Mutating a minibinder against a Hydra phosphatase

The target is dual specificity protein phosphatase 22-like from Hydra vulgaris: MGNGMNKVLPGLFIGSLEDSQDENQIKSNNITHILSLLDEPPELKPFLQNLKYKSIIIQNLPGQNMMQYFHECIAFIHRGRLSEGNVLVHCDTGSSRASTVCIAYIMTIADVDPRSALRYLKAMRNIVRPNHGFRIQLVLYHRMEISEVRDALIEVFGDINPADGAEIKKVLAGLS

The starting minibinder has 63 residues: MSPKSEKVLKKLKKFLKKKGNPDQLPFLRFLRENAPVIRELLEEFDDDFDDDDDFDIDSLFDN

This is the structural model for those sequences.
Amino acid sequence: MGNGMNKVLPGLFIGSLEDSQDENQIKSNNITHILSLLDEPPELKPFLQNLKYKSIIIQNLPGQNMMQYFHECIAFIHRGRLSEGNVLVHCDTGSSRASTVCIAYIMTIADVDPRSALRYLKAMRNIVRPNHGFRIQLVLYHRMEISEVRDALIEVFGDINPADGAEIKKVLAGLS
Amino acid sequence: MSPKSEKVLKKLKKFLKKKGNPDQLPFLRFLRENAPVIRELLEEFDDDFDDDDDFDIDSLFDN
Repeated sequence: MGNGMNKVLPGLFIGSLEDSQDENQIKSNNITHILSLLDEPPELKPFLQNLKYKSIIIQNLPGQNMMQYFHECIAFIHRGRLSEGNVLVHCDTGSSRASTVCIAYIMTIADVDPRSALRYLKAMRNIVRPNHGFRIQLVLYHRMEISEVRDALIEVFGDINPADGAEIKKVLAGLS
Repeated sequence: MSPKSEKVLKKLKKFLKKKGNPDQLPFLRFLRENAPVIRELLEEFDDDFDDDDDFDIDSLFDN
């Protein structure tokens, strides 16, 4: 069973449904914000009721429109990382739906292309494998939408911390 | 990037800018009709997109 949720960036984790329901992981990683991408709403256990929750109902199918959710999901992630707690992004296995959103976030804050963001995320969680429809949507996002979303983040939250992008690019250079 | 690639991306954007999912048959037919361009765009940006041998844009259709 893998190692539970994985750290993507300071304040950002990716994981499975099982990880999102694991009270020990939630507490030990100081998770206060959960972004859930599932076929149907998850059961909200008592220990989760005080967390900030965002639920996107979407199937892991290539024809599903994930791109319509990128802006709101990216904003939720960014807001949570600026808080006193940390963010978990999860789907069923943490390989496709959650990873697609995390890749879009990485591209947005670090100004890297889809290839670089995917390589980075796979280094953090080796089972990361967005379905091919979502990969097409990441390419489209990068080419046609990313500047608008990045500008909106800056308008609402202020300048993006360059340390995240610098660390991502440093890790990528080390992967050879 | 080719003019064909830019044209395909603009049409893709039209499918995906509407709220909700696109109509599946027209969307997947569009992807199939433009598979060489879609594949080229994905391959040009990520050598690892082909790290499994069974990538086929036609696999997006249920048979």

The site combines a target loop, L61 to N65, with helices carrying hydrophobic residues such as I136, L140 and M144 among charged ones such as R115, R143 and E145. All structures and binding effects here are computed, not measured. Each candidate mutates the parent sequence, meaning the best binder so far.

1. Q: Binder L9, in helix 1, rests against target L140, R143 and M144. Is L to V at position 9 predicted to harm or help the complex? A: Harm it, so L9 stays. Valine retains only M144, and binder K13 loses its salt bridge to target E145. The shorter side chain probably underfills this patch.

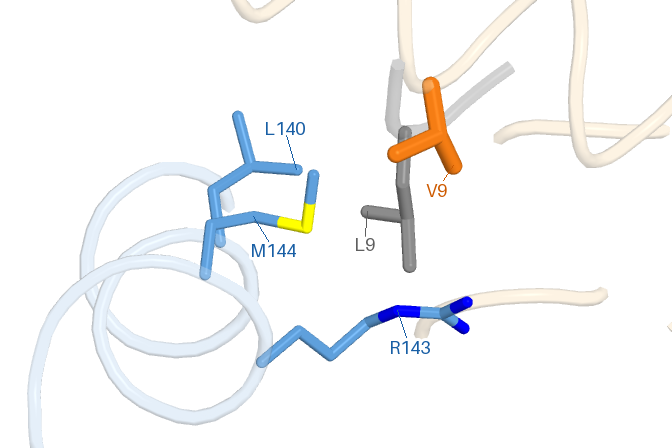
L to V at position 9, with the old side chain gray, the new one orange, and target L140, R143 and M144 blue. Here and below, any dashes link polar atoms that lie close in one sampled model; only those that persist from model to model count as bonds in the text.

2. Q: Binder K17 has no stable contact, P22 grazes target G63 and N65, and F27 lies against G63. What do K to R at position 17, P to A at position 22 and F to R at position 27 do to predicted affinity? A: They lower it sharply. No reliable bound arrangement emerges, and no single mutation can be blamed.

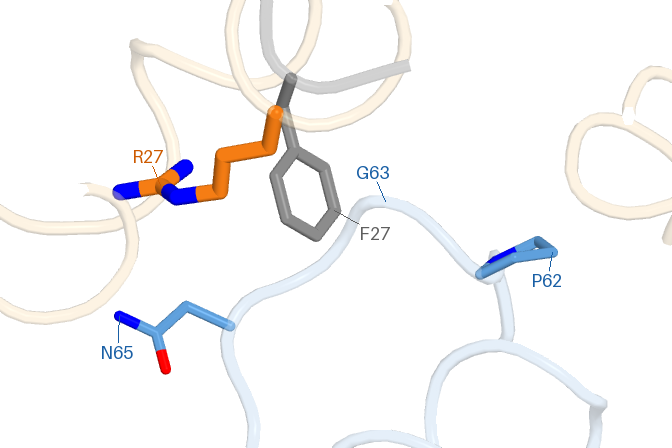
F to R at position 27, with target P62, G63 and N65.

3. Q: Binder L16 touches target N65 and Q137, and its backbone hydrogen-bonds to N65. Is L to K at position 16 favourable or unfavourable for modelled binding? A: Strongly unfavourable. The binder can no longer be placed with confidence, perhaps because a charge is costly to bury here.

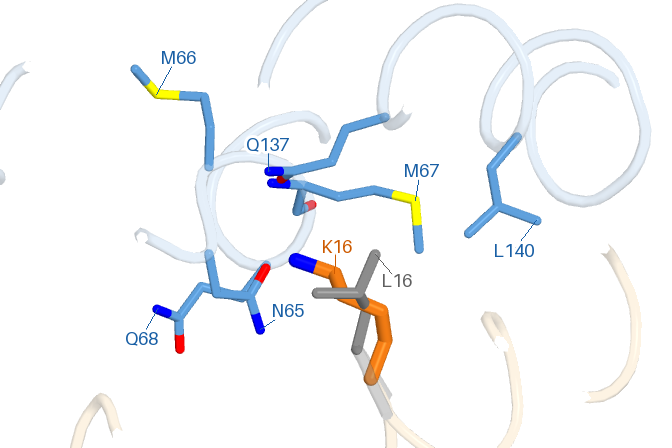
L to K at position 16, overlaid on the parent's pose, with target N65, M67, Q137 and L140.

4. Q: Binder F45, in helix 2, leans on target R143. Is F to I at position 45 expected to make the binder stickier? A: Yes, stickier, and it enters the parent sequence. Isoleucine nestles among target P114, L118, R135, L138 and V139. Its compact, branched shape seems to suit this largely hydrophobic pocket.

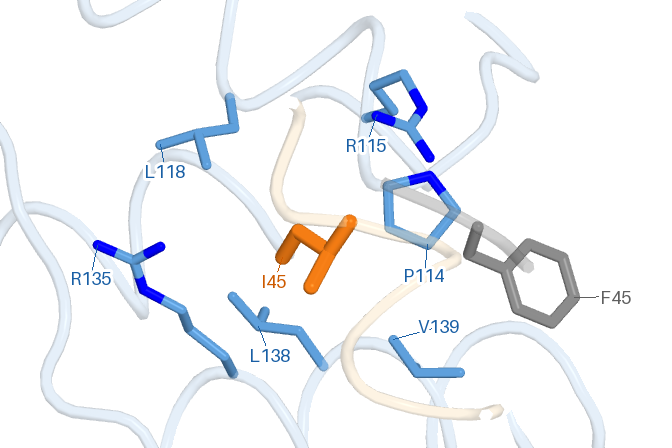
F to I at position 45, with the old binder overlaid on the new pose beside target P114, L118, R135, L138 and V139.

5. Q: The backbone of binder loop residue G20 hydrogen-bonds to target N65 and Q68. Would G to E at position 20 be a step backward? A: Yes, predicted binding worsens. Glutamate finds no lasting partner, and binder K18 and N21 also lose hydrogen bonds to N65. Glycine may permit a turn that presents this loop to the target.

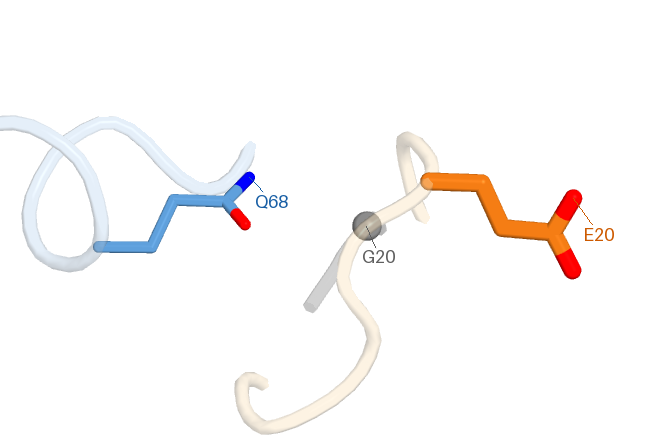
G to E at position 20, with target Q68.

6. Q: Binder L12, in helix 1, contacts target L140. Which word describes the computed effect of L to M at position 12? A: Decline. Methionine keeps L140 and adds target I136, but binder G20 and N21 lose hydrogen bonds to target N65. The local gain may not repay the disturbance to the loop.

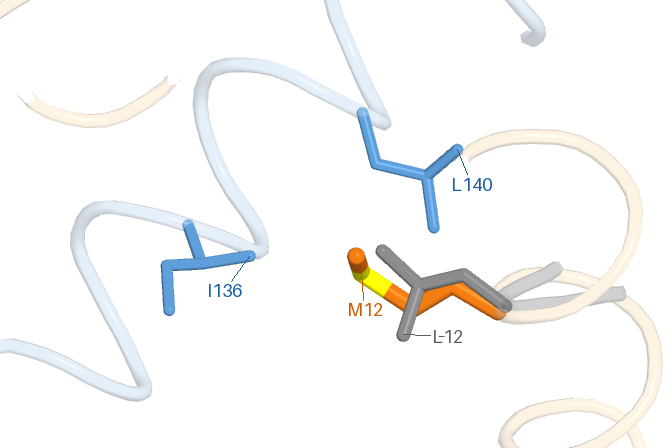
L to M at position 12, with target I136 and L140.

7. Q: Binder L12 meets target L140, I45 fills its pocket, and binder F61 touches target P62. Are L to M at position 12, I to N at position 45 and F to I at position 61 harmful or helpful? A: Very harmful, by prediction. The binder shifts; M12 touches target I136 and L140, while N45 and I61 disengage. Polar asparagine plausibly suits the pocket poorly, though its effect is not isolated.

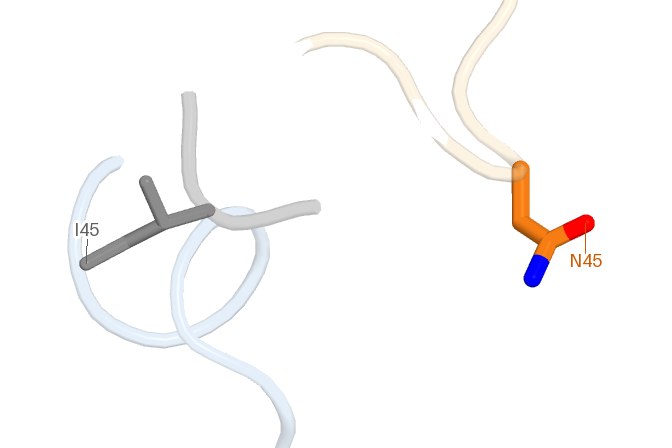
I to N at position 45, with the old binder overlaid on the new pose and no target residue near enough to draw.

8. Q: Binder loop residue P22 only brushes target G63 and N65. What does P to G at position 22 do to predicted affinity? A: It leaves it about unchanged, and P22 stays. Glycine makes no stable contact, and nearby gains and losses along the target loop may cancel.

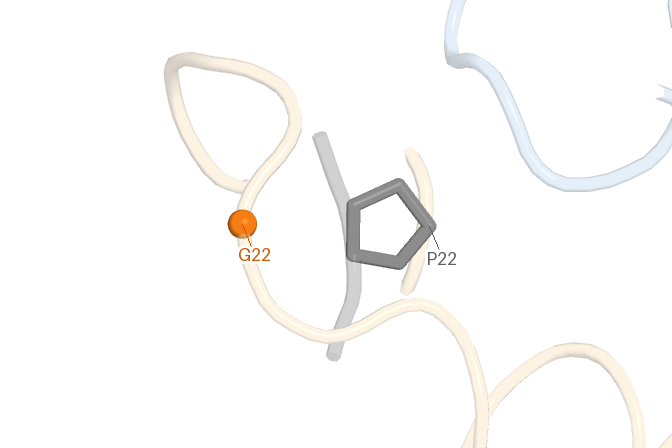
P to G at position 22, with the old binder overlaid on the new pose and no target residue near enough to draw.

9. Q: Binder L12 sits against target L140. Is L to R at position 12 favourable or unfavourable for modelled binding? A: Unfavourable. Arginine reaches target M67 and M144 instead, and binder L9 and K13 also let go of L140. Since methionine loses too, this position seems to prefer leucine to longer, more flexible side chains.

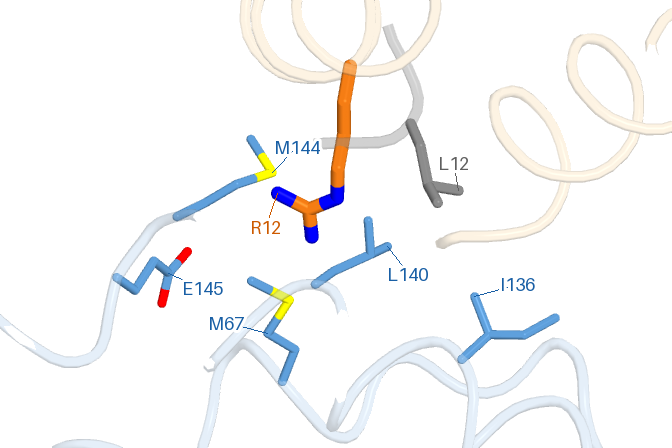
L to R at position 12, with target M67, L140 and M144.

10. Q: Binder K13, in helix 1, lies along target L140, M144 and E145, forming a salt bridge with the last. Does K to R at position 13 make the binder stickier? A: Yes, it is predicted to be stickier, and R13 joins the parent sequence. Arginine keeps L140, M144 and the salt bridge. Its broad charged group may pair better with glutamate, though the contacts change little.

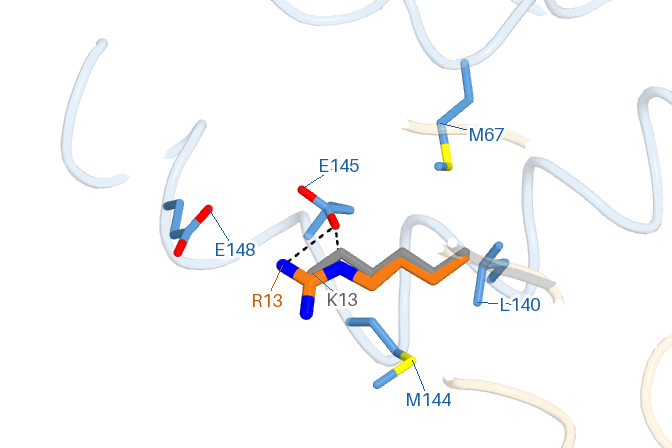
K to R at position 13, with target L140, M144 and E145.

11. Q: Binder N21 and Q24 hydrogen-bond to the target backbone at N65 and G63 respectively, and binder D46 pairs with target R135. Would N to D at position 21, Q to M at position 24 and D to L at position 46 be a step backward? A: Yes, computed binding worsens greatly. D21 disengages, M24 merely touches G63, and L46 has a backbone hydrogen bond to target R115 but no salt bridge. The combined loss of polar interactions is the likely cost.

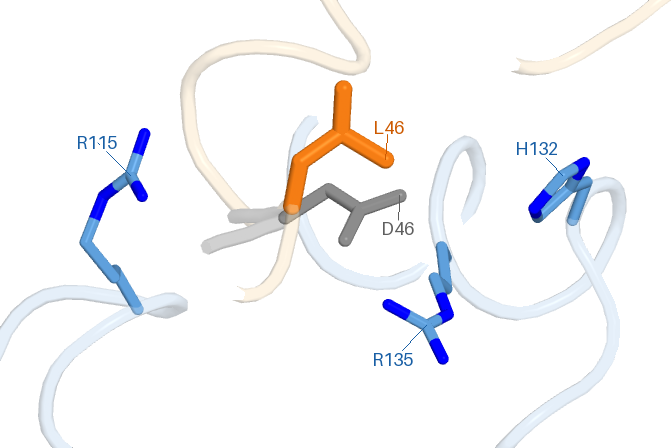
D to L at position 46, with target R115, H132 and R135.

12. Q: The backbone of binder E43, in helix 2, hydrogen-bonds to target R115, while binder D56 and I57 make no lasting contact. Which word describes the predicted effect of E to K at position 43, D to E at position 56 and I to T at position 57? A: Improvement, and all three enter the parent sequence. Their own contacts are unchanged and do not explain the gain. Elsewhere packing rearranges, with binder L12 and L41 reaching target I136.

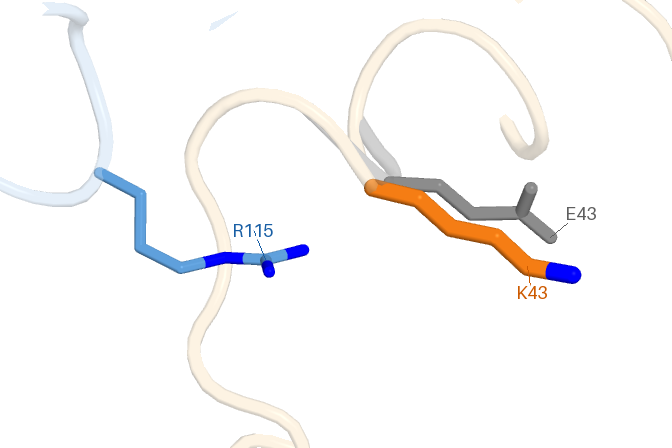
E to K at position 43, with target R115.

13. Q: Binder N21 hydrogen-bonds to target Q64 and the backbone of N65. Is N to D at position 21, alone, harmful or helpful to the modelled complex? A: Harmful. Aspartate keeps the same contacts, so they offer no explanation. A charge may simply be harder to draw out of water than a neutral amide.

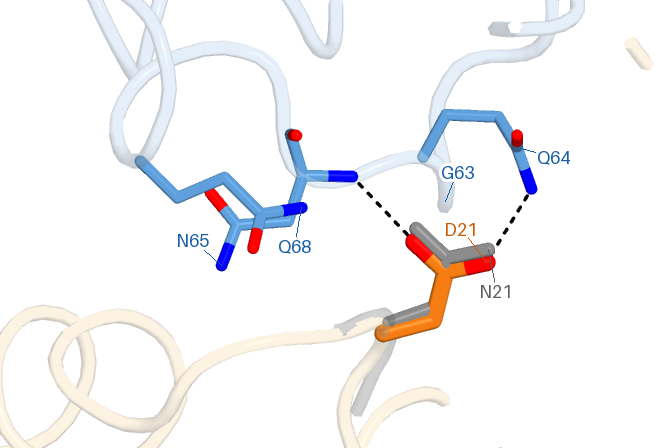
N to D at position 21, with target G63, Q64, N65 and Q68.

14. Q: Binder L41, in helix 2, touches target I136. What does L to I at position 41 do to expected affinity? A: It leaves it much the same, and L41 stays. Isoleucine moves to target V139, apparently exchanging one hydrophobic contact for a comparable one.

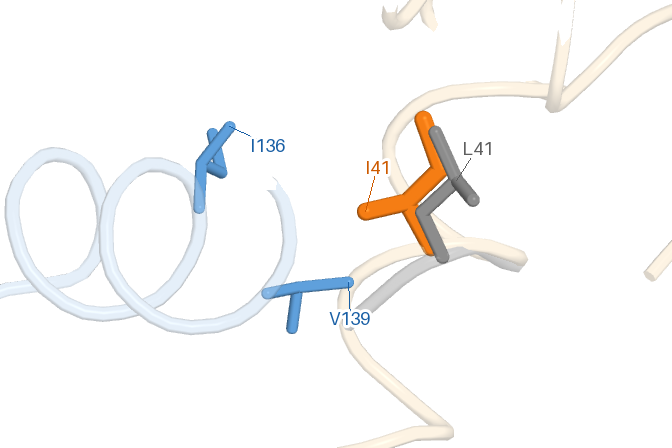
L to I at position 41, with target I136 and V139.

15. Q: Binder loop residue F55 rests on target H132. Is F to M at position 55 favourable or unfavourable? A: Neither; the prediction looks neutral, and F55 stays. Methionine leaves H132, but binder L60 takes up contact with it and may compensate.

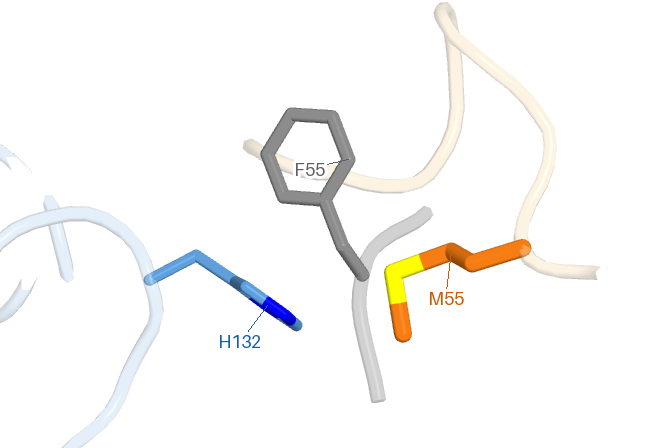
F to M at position 55, with the old binder overlaid on the new pose beside target H132.

16. Q: Binder K17 skims target E145, Q24 hydrogen-bonds to target G63, and L41 meets target I136. Do K to R at position 17, Q to M at position 24 and L to I at position 41 make the binder stickier? A: No, less sticky by prediction. R17 and M24 hold no stable contact, and I41 touches target V139. As I41 alone is neutral, suspicion falls on the others, especially the lost hydrogen bond at position 24.

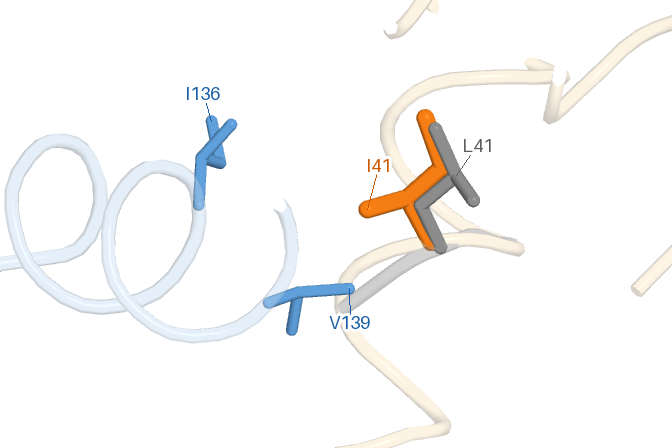
L to I at position 41 within the combined candidate, with target I136 and V139.

17. Q: Binder I45 sits among target P114, L118, R135, L138 and V139. Would I to F at position 45 be a step backward? A: Yes, modelled binding worsens. Phenylalanine touches the same residues, while binder E44 loses V139. This suggests that isoleucine's advantage lies in how well it fits, since either side chain can reach the pocket.

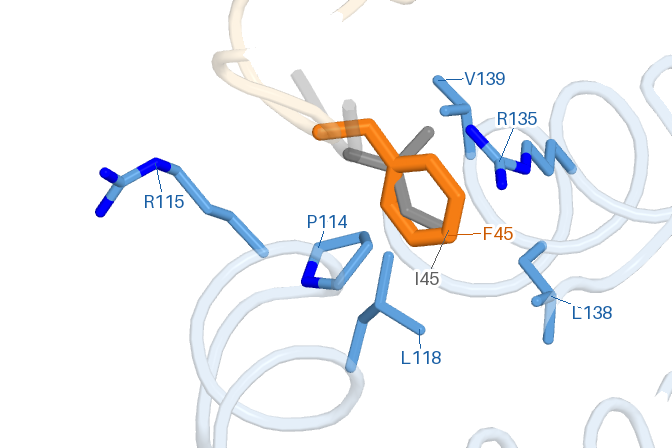
I to F at position 45, with target P114, L118, R135, L138 and V139.

18. Q: Binder L9 contacts target L140, R143 and M144, while binder Q24 and F27 engage target G63. Which word describes the computed effect of L to M at position 9, Q to M at position 24 and F to T at position 27? A: Decline, and a steep one. No dependable complex emerges, so the cause is unclear. Both candidates that replace F27 end this way, but neither changes it alone.

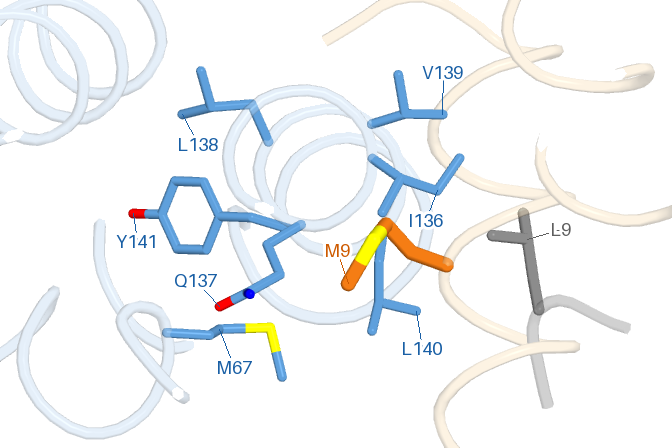
L to M at position 9, overlaid on the parent's pose, with target I136 through Y141.

19. Q: Binder L9 covers target L140, R143 and M144. Is L to E at position 9 predicted to be harmful or helpful? A: Very harmful. Glutamate keeps L140 and gains a salt bridge to R143, yet loses M144, and binder M1, K10 and R13 shed packing contacts too. The charge pair apparently cannot replace leucine's hydrophobic fit.

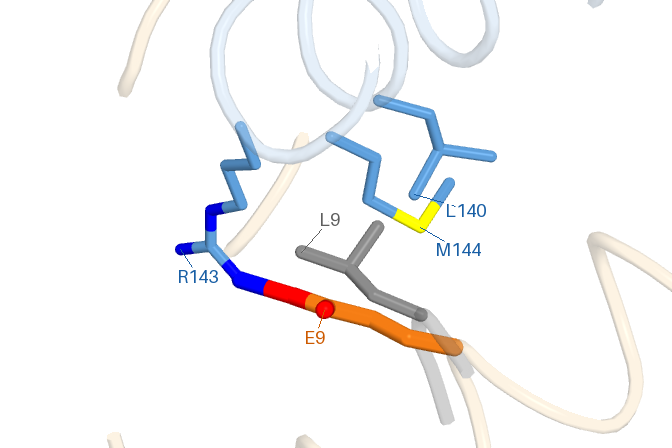
L to E at position 9, with target L140, R143 and M144.

The best design is candidate 12, which carries R13, K43, I45, E56 and T57. It has a confidently modelled interface and is predicted to bind far better than the start: MSPKSEKVLKKLRKFLKKKGNPDQLPFLRFLRENAPVIRELLKEIDDDFDDDDDFETDSLFDN

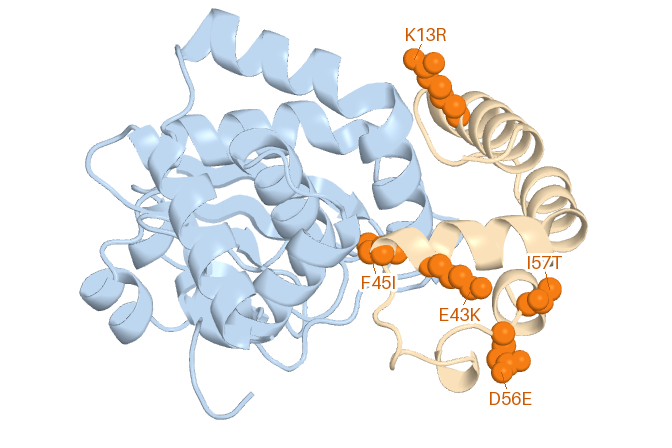
The final complex, with the target pale blue, the binder pale orange, and side chains that differ from the start as orange spheres.

Against this target, the predictions favour well-fitted hydrophobic side chains bordered by polar interactions. On the binder's first helix, that means leucine at positions 9, 12 and 16, together covering target M67, I136, L140 and M144, with arginine at 13 facing target E145. On the second, isoleucine at 45 suits the pocket around target L118 and V139. Nearby, binder E44, D46 and D50 form salt bridges with target K122, R135 and R143, though none is tested alone.

Along the target loop, the predictions favour binder G20 and a neutral N21, and less certainly Q24 and F27. Positions 22, 41 and 55 tolerate the single mutations tried. The changes to avoid are charges at positions 9, 12 and 16, a shorter side chain at 9, methionine at 12, phenylalanine at 45, and mutations that strip away hydrogen bonds to the target loop without replacing them.